# Side-chain swaps in an antibody Fv against chorismate mutase

The target was chorismate mutase from Streptococcus.

Target sequence: MELEKIRQEIDSIDKELVRLLERRMHCVEDVIRYKETHQNPVLDRAREDEVLANVAGLVQEKRYEETILATYRDLMKRSRGYQADQLDAD

Starting Fv, with heavy chain (HC) and light chain (LC) each numbered sequentially: VH: QVQLVQSGAEVKKPGASVKVSCKGSGYNFKRSITHWVRQAPGQRLEWIGEIYNYESFAKYNQKFKGRVTLTVDISASTAYMELSSLRSEDTAVYYCARQDFLGDYGSFDIWGQGTLVTVSS VL: DVVMTQSPLSLPVTPGEPASISCRSSQSGLKYSLYNTVNWYLQKPGQSPQLLIYGISNRASGVPDRFSGSGSGTDFTLKISRVEAEDVGVYYCMQSSHDSFTFGQGTKVEIK

This is the structural model for those sequences.
């Protein structure tokens, strides 16, 4: 019973996460359009390390920091892949 | 599989230029960064520069800025390094190396076989 | 400019014994940084360099588990728990950054 209640809470949180991920992907689409007209590289090493530093600063409970940063590494990696795929399709 | 194949050895006189080619195969060339590294006899490895293959965006070691030009021919899956105003101390083996676009940590995971460039009077 | 300093520069070893190579950077890296970090390469005699360790401690594909990397701040170490004859060659640390890549002097590992 408690496990089922915990899972329902996670399901609710996941709805919010998906909405935020979609909003983030809309921004990635805008970045793609910008790069097409300004010839910027898809990989920006300094920006990615800046994002990780910002995310680390947002984490209040440090026991989750490693997991959250690993999640953001994967998120940025998938976004780079999406950007590259869209440039190939054009 | 995944490999980088470089053009053959070159012998040049001081003041000349050399252009080394690096053909990639077995991977998505557009999604890679090509690095160039040289090794003079008995010396350490020395990074020359990098080029983002699709964007043709290059960054250079300041030591070589003004003498080196990196270019790419996407349709041929080939990167090029041209070094001008050659001197005897430019005698070295020149390597190309790949950084996978989706890889982390700026590591060079695949290397070409090397191209010996000899500069002698 | 970043300077990478390796020690020792020459390392004669007996097969089956451990080996340790140190690398010191003039620039500190962040623990969680993807691109300001240290990688290790092995150049076997007559061959191109090959990637061994990336991001301080991750083994590249196909690299035996007798190789391990560690370090933080400015001090980094490559260890070989039991040296084998095929491990001979020159080992290089490299600091990657956002705009530059700098190799150490190399450590020549030889069998006694």
């Amino acid at each position: 019973m408690e496990l089922e209640k915990i899972r329902q809470e996670i399901d609710s949180i996941d709805k919010e996460l998906v909405r935020l991920l979609e909003r983030r992907m809309h921004c990635v689409e805008d970045v793609i359009r910008y790069k097409e007209t300004h010839q910027n590289p898809v990989l920006d090493r300094a920006r990615e390390d800046e994002v990780l530093a910002n995310v680390a600063g947002l984490v209040q409970e440090k026991r989750y920091e490693e997991t959250i940063l690993a999640t953001y590494r994967d998120l940025m990696k998938r976004s780079r892949g999406y950007q590259a795929d869209q440039l190939d399709a054009d | 599989q995944v490999q980088l194949v470089q053009s053959g050895a070159e012998v040049k006189k001081p003041g000349a230029s050399v252009k080394v080619s690096c053909k990639g195969s077995g991977y998505n060339f557009k999604r890679s960064i090509t690095h160039w590294v040289r090794q003079a006899p008995g010396q350490r490895l020395e990074w020359i520069g990098e080029i983002y293959n699709y964007e043709s965006f290059a960054k250079y070691n300041q030591k070589f800025k003004g003498r080196v030009t990196l270019t790419v021919d996407i349709s041929a899956s080939t990167a090029y390094m041209e070094l001008s105003s050659l001197r005897s101390e430019d005698t070295a083996v020149y390597y190309c190396a790949r950084q996978d676009f989706l890889g982390d940590y700026g590591s060079f995971d695949i290397w070409g076989q090397g191209t010996l460039v000899t500069v002698s009077s | 400019d970043v300077v990478m300093t390796q020690s020792p520069l020459s390392l004669p070893v007996t097969p089956g014994e451990p080996a340790s190579i140190s690398c010191r950077s003039s620039q500190s890296g962040l623990k969680y940084s993807l691109y300001n970090t240290v990688n290790w390469y092995l150049q076997k005699p007559g061959q191109s360099p090959q990637l061994l360790i990336y991001g301080i401690s991750n083994r590249a594909s196909g690299v035996p588990d007798r190789f391990s990397g560690s370090g933080s701040g400015t001090d980094f170490t490559l260890k070989i728990s039991r040296v084998e004859a095929e491990d001979v060659g020159v080992y290089y640390c490299m600091q990657s950054s956002h705009d530059s890549f700098t190799f150490g002097q190399g450590t020549k590992v030889e069998i006694k």

All structures were computer-generated, and the effects on binding were predicted from them rather than measured.

## 1. HC Q99D/LC Y32G

HC Q99, in CDR-H3, hydrogen-bonded to target R45, and LC Y32, in CDR-L1, lay against target E65 and L69. Carrying both swaps, the Fv was predicted to bind less well than the starting design, which remained the incumbent.

No reliable complex emerged, so contacts could not explain the loss or assign it to either swap.

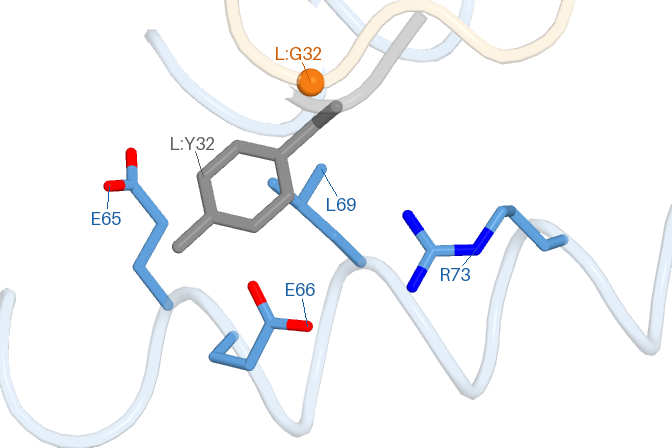
LC Y32G beside target E65, L69 and R73, with the old side chain gray, the new one orange and target residues blue. Here and below, any dashes link polar atoms that lie close in one sampled model; the text follows the consensus of the predictions, so the two can differ.

## 2. HC E50D/HC E55F

In CDR-H2, HC E50 formed a salt bridge with target R45, while HC E55 touched target P41 and hydrogen-bonded to the V42 backbone. The model suggested that the pair left affinity far lower than before.

The Fv could not be placed with confidence. Aspartate might have been too short for the bridge, and a phenylalanine side chain could not supply the hydrogen bond, but neither explanation was tested alone.

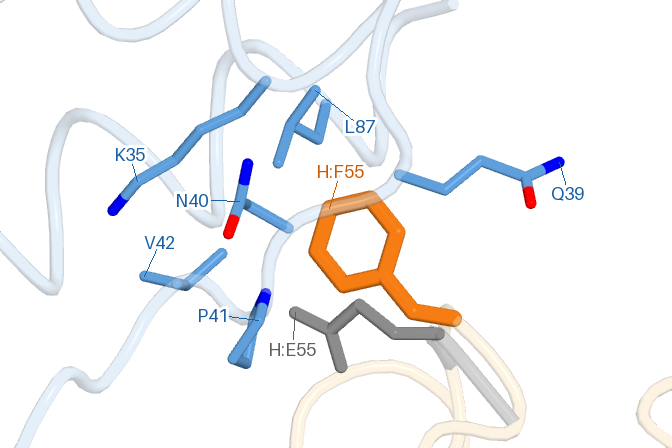
HC E55F near target Q39, N40, P41 and V42.

## 3. HC D104E/LC L34V

HC D104, in CDR-H3, paired with target R80. LC L34, in CDR-L1, rested on target L52 and R73 and bonded through its backbone to D49. These swaps yielded a binder predicted to be roughly equivalent to the incumbent, which was retained.

LC V34 preserved the leucine's contacts, and LC N36 added a backbone hydrogen bond to target D49. HC E104 lost the salt bridge and approached the like-charged target D74. Gain and loss may have cancelled.

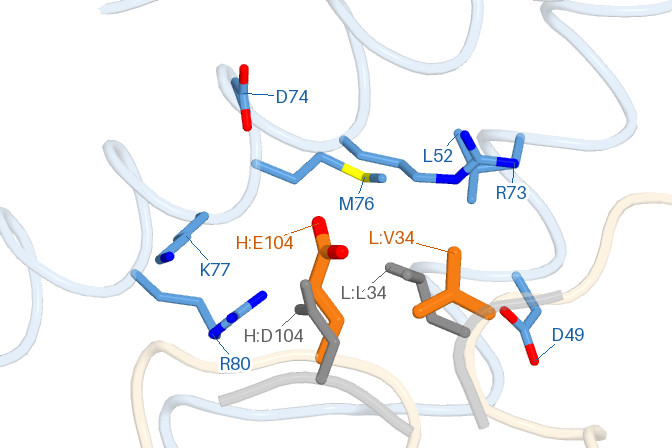
LC L34V and HC D104E among target D49, L52, R73, D74 and R80.

## 4. HC F57V/HC K59E

Within CDR-H2, HC F57 covered target P41, and HC K59 sat near the positive charge of target R45. When the variant was set against the incumbent, its computed binding was about the same, and it was not adopted.

HC V57 still reached the proline, suggesting that an aromatic ring was dispensable. HC E59 removed the like-charge pairing but found no lasting partner, perhaps explaining why the charge reversal brought no evident benefit.

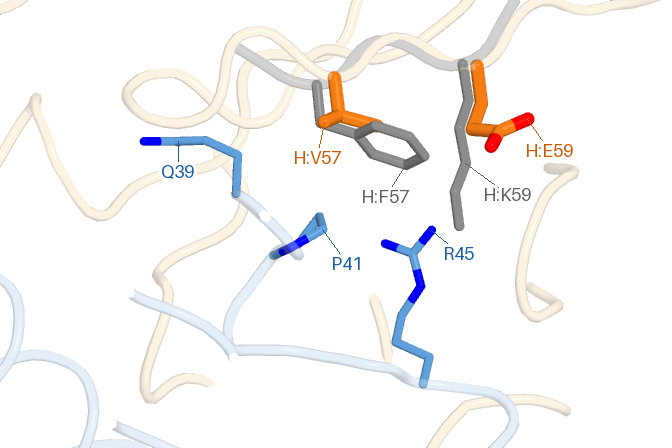
HC F57V and HC K59E with target Q39, P41 and R45.

## 5. HC E55H/LC L34R

HC E55 engaged target P41 and the V42 backbone, while LC L34 contacted target D49, L52 and R73. With both replaced, the Fv was severely impaired in predicted binding relative to the incumbent.

There was no trustworthy structure to inspect. An arginine beside target R73 could have been repelled, although the histidine might equally have contributed.

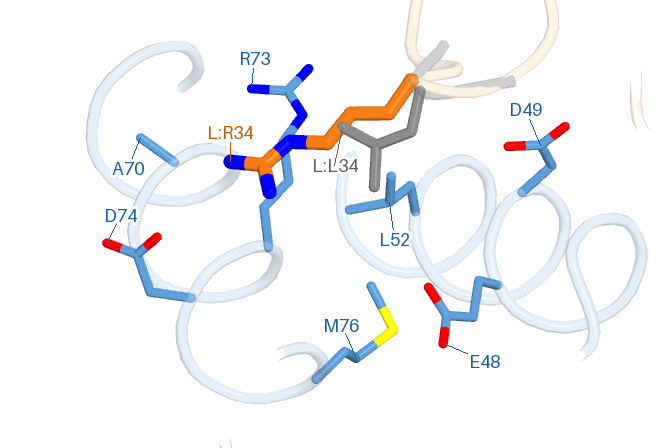
LC L34R near target D49, L52, R73 and D74.

## 6. LC L34A/LC H98D

The LC L34 side chain leaned on target L52 and R73. LC H98, in CDR-L3, lay across target R45, A46 and D49, hydrogen-bonding to the aspartate. According to the model, the swaps left affinity about where it was, and the incumbent stayed.

Both positions kept their backbone hydrogen bonds, but of their packing only that with target A46 survived. LC D98 no longer bonded to target D49, and the links from HC E55 to target V42 and HC D104 to target R80 disappeared. A new backbone bond between LC N36 and target D49 hardly explained why so much loss was tolerated.

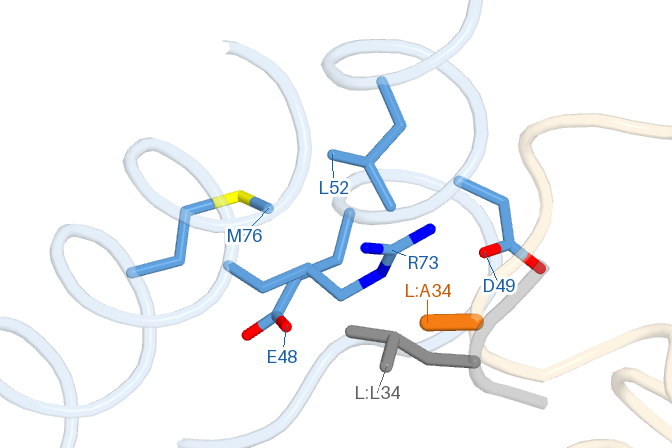
LC L34A facing target D49, L52 and R73.

## 7. HC F101L

HC F101, in CDR-H3, nestled among target V42, L43, R80 and A84, with a backbone hydrogen bond to R80. Swapping it for leucine yielded a tighter predicted binder, which became the incumbent.

HC L101 kept only the backbone bond and the contact with target V42. Elsewhere, hydrogen bonds appeared from HC N28 to target D88, HC Y52 to the target L43 backbone, and HC Y54 to target D90. The smaller side chain may have let neighbouring loops settle more favorably.

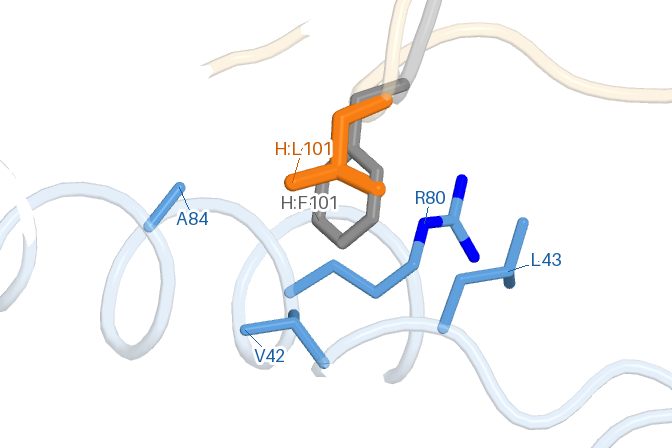
HC F101L amid target V42, L43, R80 and A84.

## 8. HC G103S/LC Y32I

HC G103, in CDR-H3, made a backbone hydrogen bond to target R80. LC Y32 now spanned target A56, E65 and L69, and bonded to E65 and, by a backbone link, R73. Set against the incumbent, the variant showed inferior computed binding.

HC S103 only grazed target R80, LC I32 touched just target A53, and HC Y54 lost its bond to target D90. Isoleucine lacked tyrosine's reach and hydroxyl, and serine may have disfavored a loop shape open to glycine; either could have been responsible.

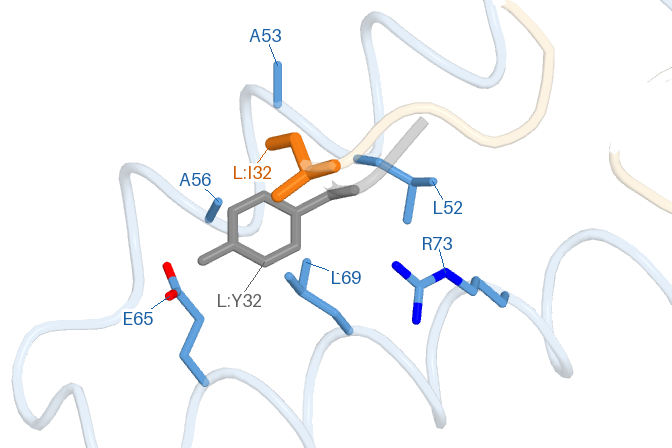
LC Y32I with target A53, A56, E65 and L69.

## 9. HC Y54L/HC G106N

HC Y54, in CDR-H2, touched target L87 and hydrogen-bonded to D90, whereas HC G106, in CDR-H3, had no consistent partner. Carrying these swaps, the Fv was improved in predicted binding and replaced the incumbent.

HC N106 lay against target R45 and hydrogen-bonded to it. HC Y52 moved its hydrogen bond to the same arginine, which LC F101 ceased to touch. Target D88 met HC L54 and exchanged its bond to HC N28 for a salt bridge with HC K30. Fuller engagement of these charged target residues plausibly helped, though neither swap could be credited alone.

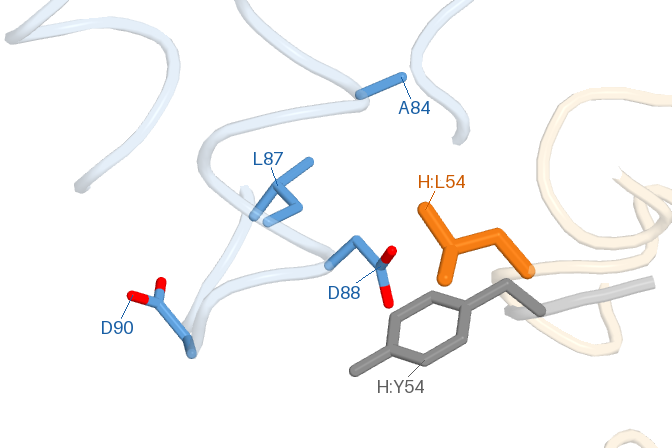
HC Y54L alongside target A84, L87, D88 and D90.

## 10. LC L34A/LC H98D

This pair recurred on the updated incumbent, where LC L34 still touched target L52 and R73, and LC H98 target R45, A46 and D49. Here the model put affinity lower than before.

Only backbone hydrogen bonds remained, from LC A34 to target D49 and LC D98 to target R45. The extra LC N36 bond of variant 6 was not gained. The cost of shedding side-chain contacts apparently depended on the rest of the interface.

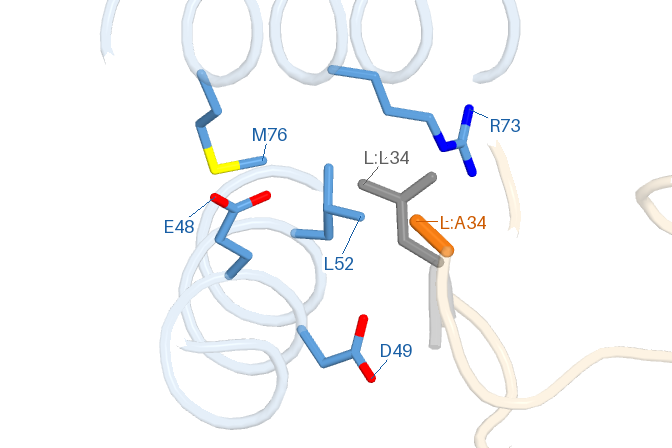
LC L34A with target D49, L52, R73 and M76.

## 11. HC L102R/HC Y105L

In CDR-H3, HC L102 rested against target K77 and R80, and HC Y105 brushed target R73. Together the swaps yielded a far looser predicted binder.

HC R102 shifted to target G81 and formed a salt bridge with D85, while HC L105 made no persistent contact. Hydrogen bonds returned from HC N28 to target D88 and HC Y52 to target L43. These gains seemingly could not replace leucine's packing along the long lysine and arginine side chains, although the contacts did not account for so large a drop, and the tyrosine may also have mattered.

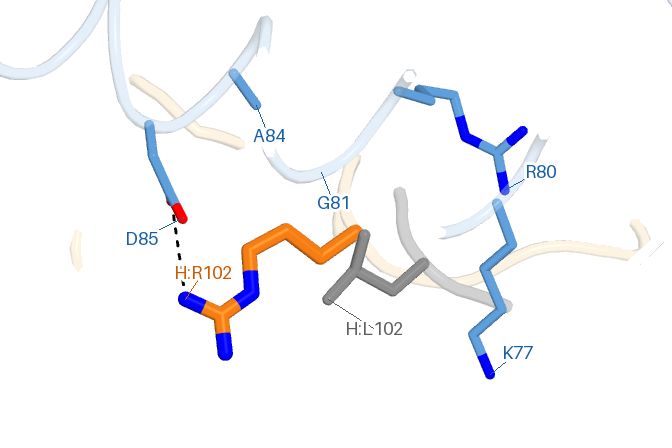
HC L102R near target K77, R80, G81 and D85.

## 12. HC L101V

HC L101 touched target V42 and held a backbone hydrogen bond to R80. Compared with the incumbent, the valine variant was computed to be the inferior binder.

HC V101 kept the bond but lost target V42. HC L102 gained a backbone bond to target R80, while HC D104 lost a salt bridge with target K77. Read with variant 7, this suggested an optimum size: phenylalanine too bulky, valine too short and leucine well matched.

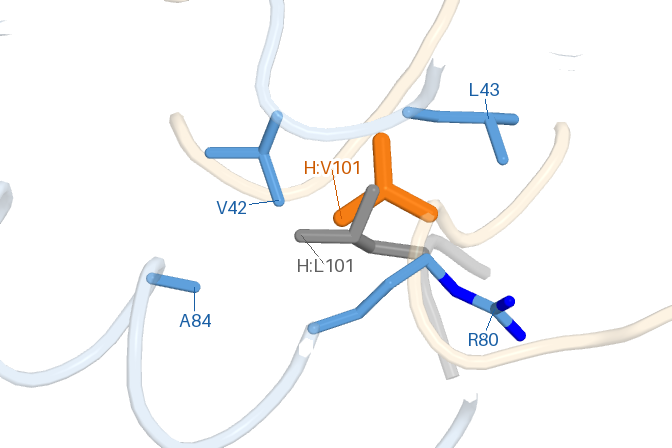
HC L101V among target V42, L43, R80 and A84.

## 13. HC E55Q/LC Y35H

HC E55 contacted target P41 and the V42 backbone. LC Y35, in CDR-L1, sat among target L43, R45, E48 and D49, hydrogen-bonding to E48 and R80. With both swaps, the Fv was improved in modelled binding and took over as incumbent.

HC Q55 bonded to the backbones of target N40 and V42, probably because an amide can donate as well as accept hydrogen bonds. LC H35 retained the tyrosine's contacts except target R80 and added a backbone bond to D49. HC Y52 switched its bond back from target R45 to L43, HC L54 reached target L87, and LC L34 left target L52. Each swap's share of the gain remained unresolved.

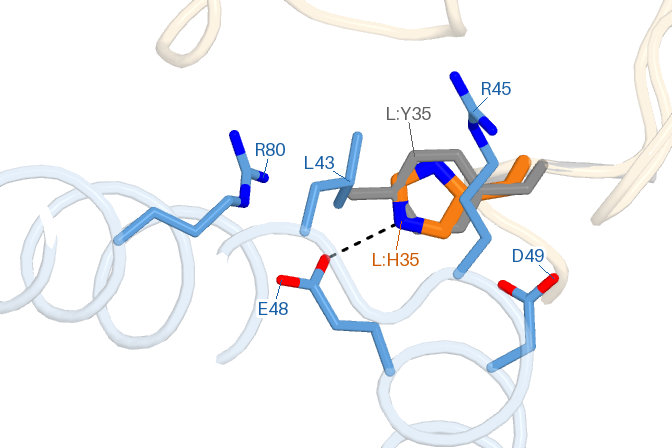
LC Y35H surrounded by target L43, R45, E48, D49 and R80.

## 14. HC R31Q/LC H35D

HC R31, in CDR-H1, formed a salt bridge with target D85, and LC H35 occupied the site lined by target L43, R45, E48 and D49. The model indicated that these swaps lowered affinity.

HC Q31 reduced the bridge to a hydrogen bond. LC D35 lost the ring's contacts and set a negative charge beside target D49. LC Y32 parted from target E65, LC L34 lost its bond to target D49, and HC D104 neared target D74. Repulsion may have displaced CDR-L1, compounding the loss of the charge pair.

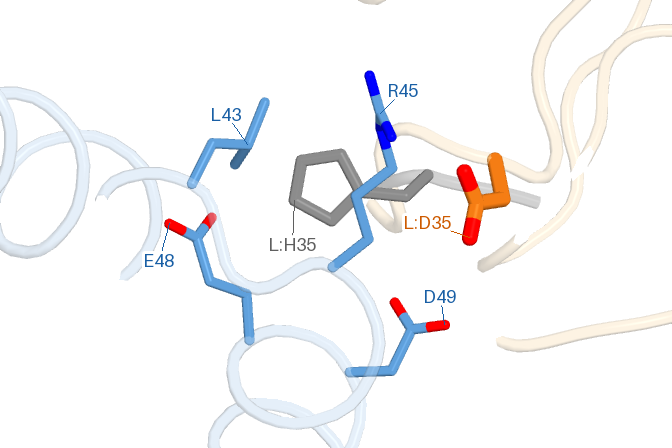
LC H35D beside target L43, R45, E48 and D49.

## 15. HC R31K/HC F57I

In the incumbent, HC R31 paired with target D85, and HC F57 lay on target Q39 and P41. Set against it, this variant was superior in predicted binding and was carried forward.

HC K31 kept the salt bridge and also touched target A84. HC I57 extended across target Q39, N40 and P41, and HC K59 no longer crowded target R45. A closer fit with less repulsion was a plausible cause, but the swaps were not tried separately.

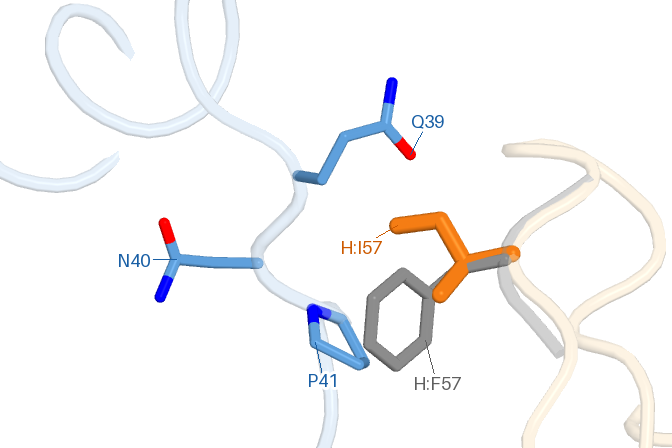
HC F57I against target Q39, N40 and P41.

## The final design and the target's preferences

Variant 15 was the best overall and was predicted to bind far better than the start. It carried HC R31K/Y54L/E55Q/F57I/F101L/G106N and LC Y35H.

Final sequence: VH: QVQLVQSGAEVKKPGASVKVSCKGSGYNFKKSITHWVRQAPGQRLEWIGEIYNLQSIAKYNQKFKGRVTLTVDISASTAYMELSSLRSEDTAVYYCARQDLLGDYNSFDIWGQGTLVTVSS VL: DVVMTQSPLSLPVTPGEPASISCRSSQSGLKYSLHNTVNWYLQKPGQSPQLLIYGISNRASGVPDRFSGSGSGTDFTLKISRVEAEDVGVYYCMQSSHDSFTFGQGTKVEIK

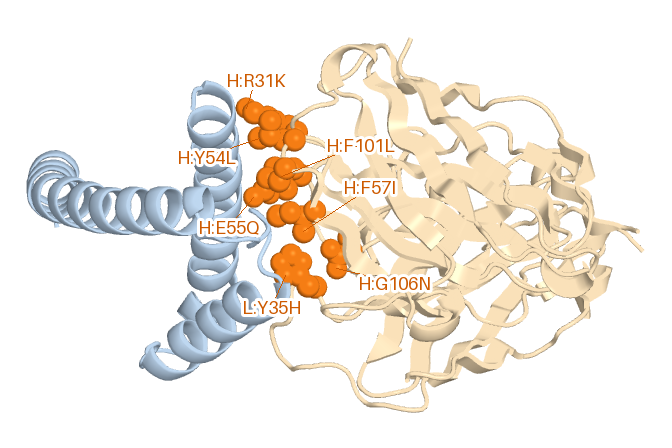
The final complex, with the target pale blue, the Fv pale orange and side chains that differ from the start as orange spheres.

The predictions favored a binder that surrounded target R45 with an acid at HC 50 and amides at HC 99 and HC 106. The target loop from Q39 to L43 was best served by tyrosine at HC 52, glutamine at HC 55, isoleucine at HC 57 and leucine at HC 101, the only preference isolated by single swaps. Along the target helix from K77 to D88, the favored design placed lysines at HC 30 and HC 31, leucines at HC 54 and HC 102, glycine at HC 103 and aspartate at HC 104. Its light chain offered tyrosine at LC 32 toward target E65, and histidines at LC 35 and LC 98 around target D49.

The predictions disfavored both phenylalanine and valine at HC 101 relative to leucine. Less certainly, because these swaps came in pairs, they argued against acids at LC 35, LC 98 or HC 99, a shorter acid at HC 50, rings at HC 55, arginine at LC 34 or HC 102, and removal of the LC 32 tyrosine.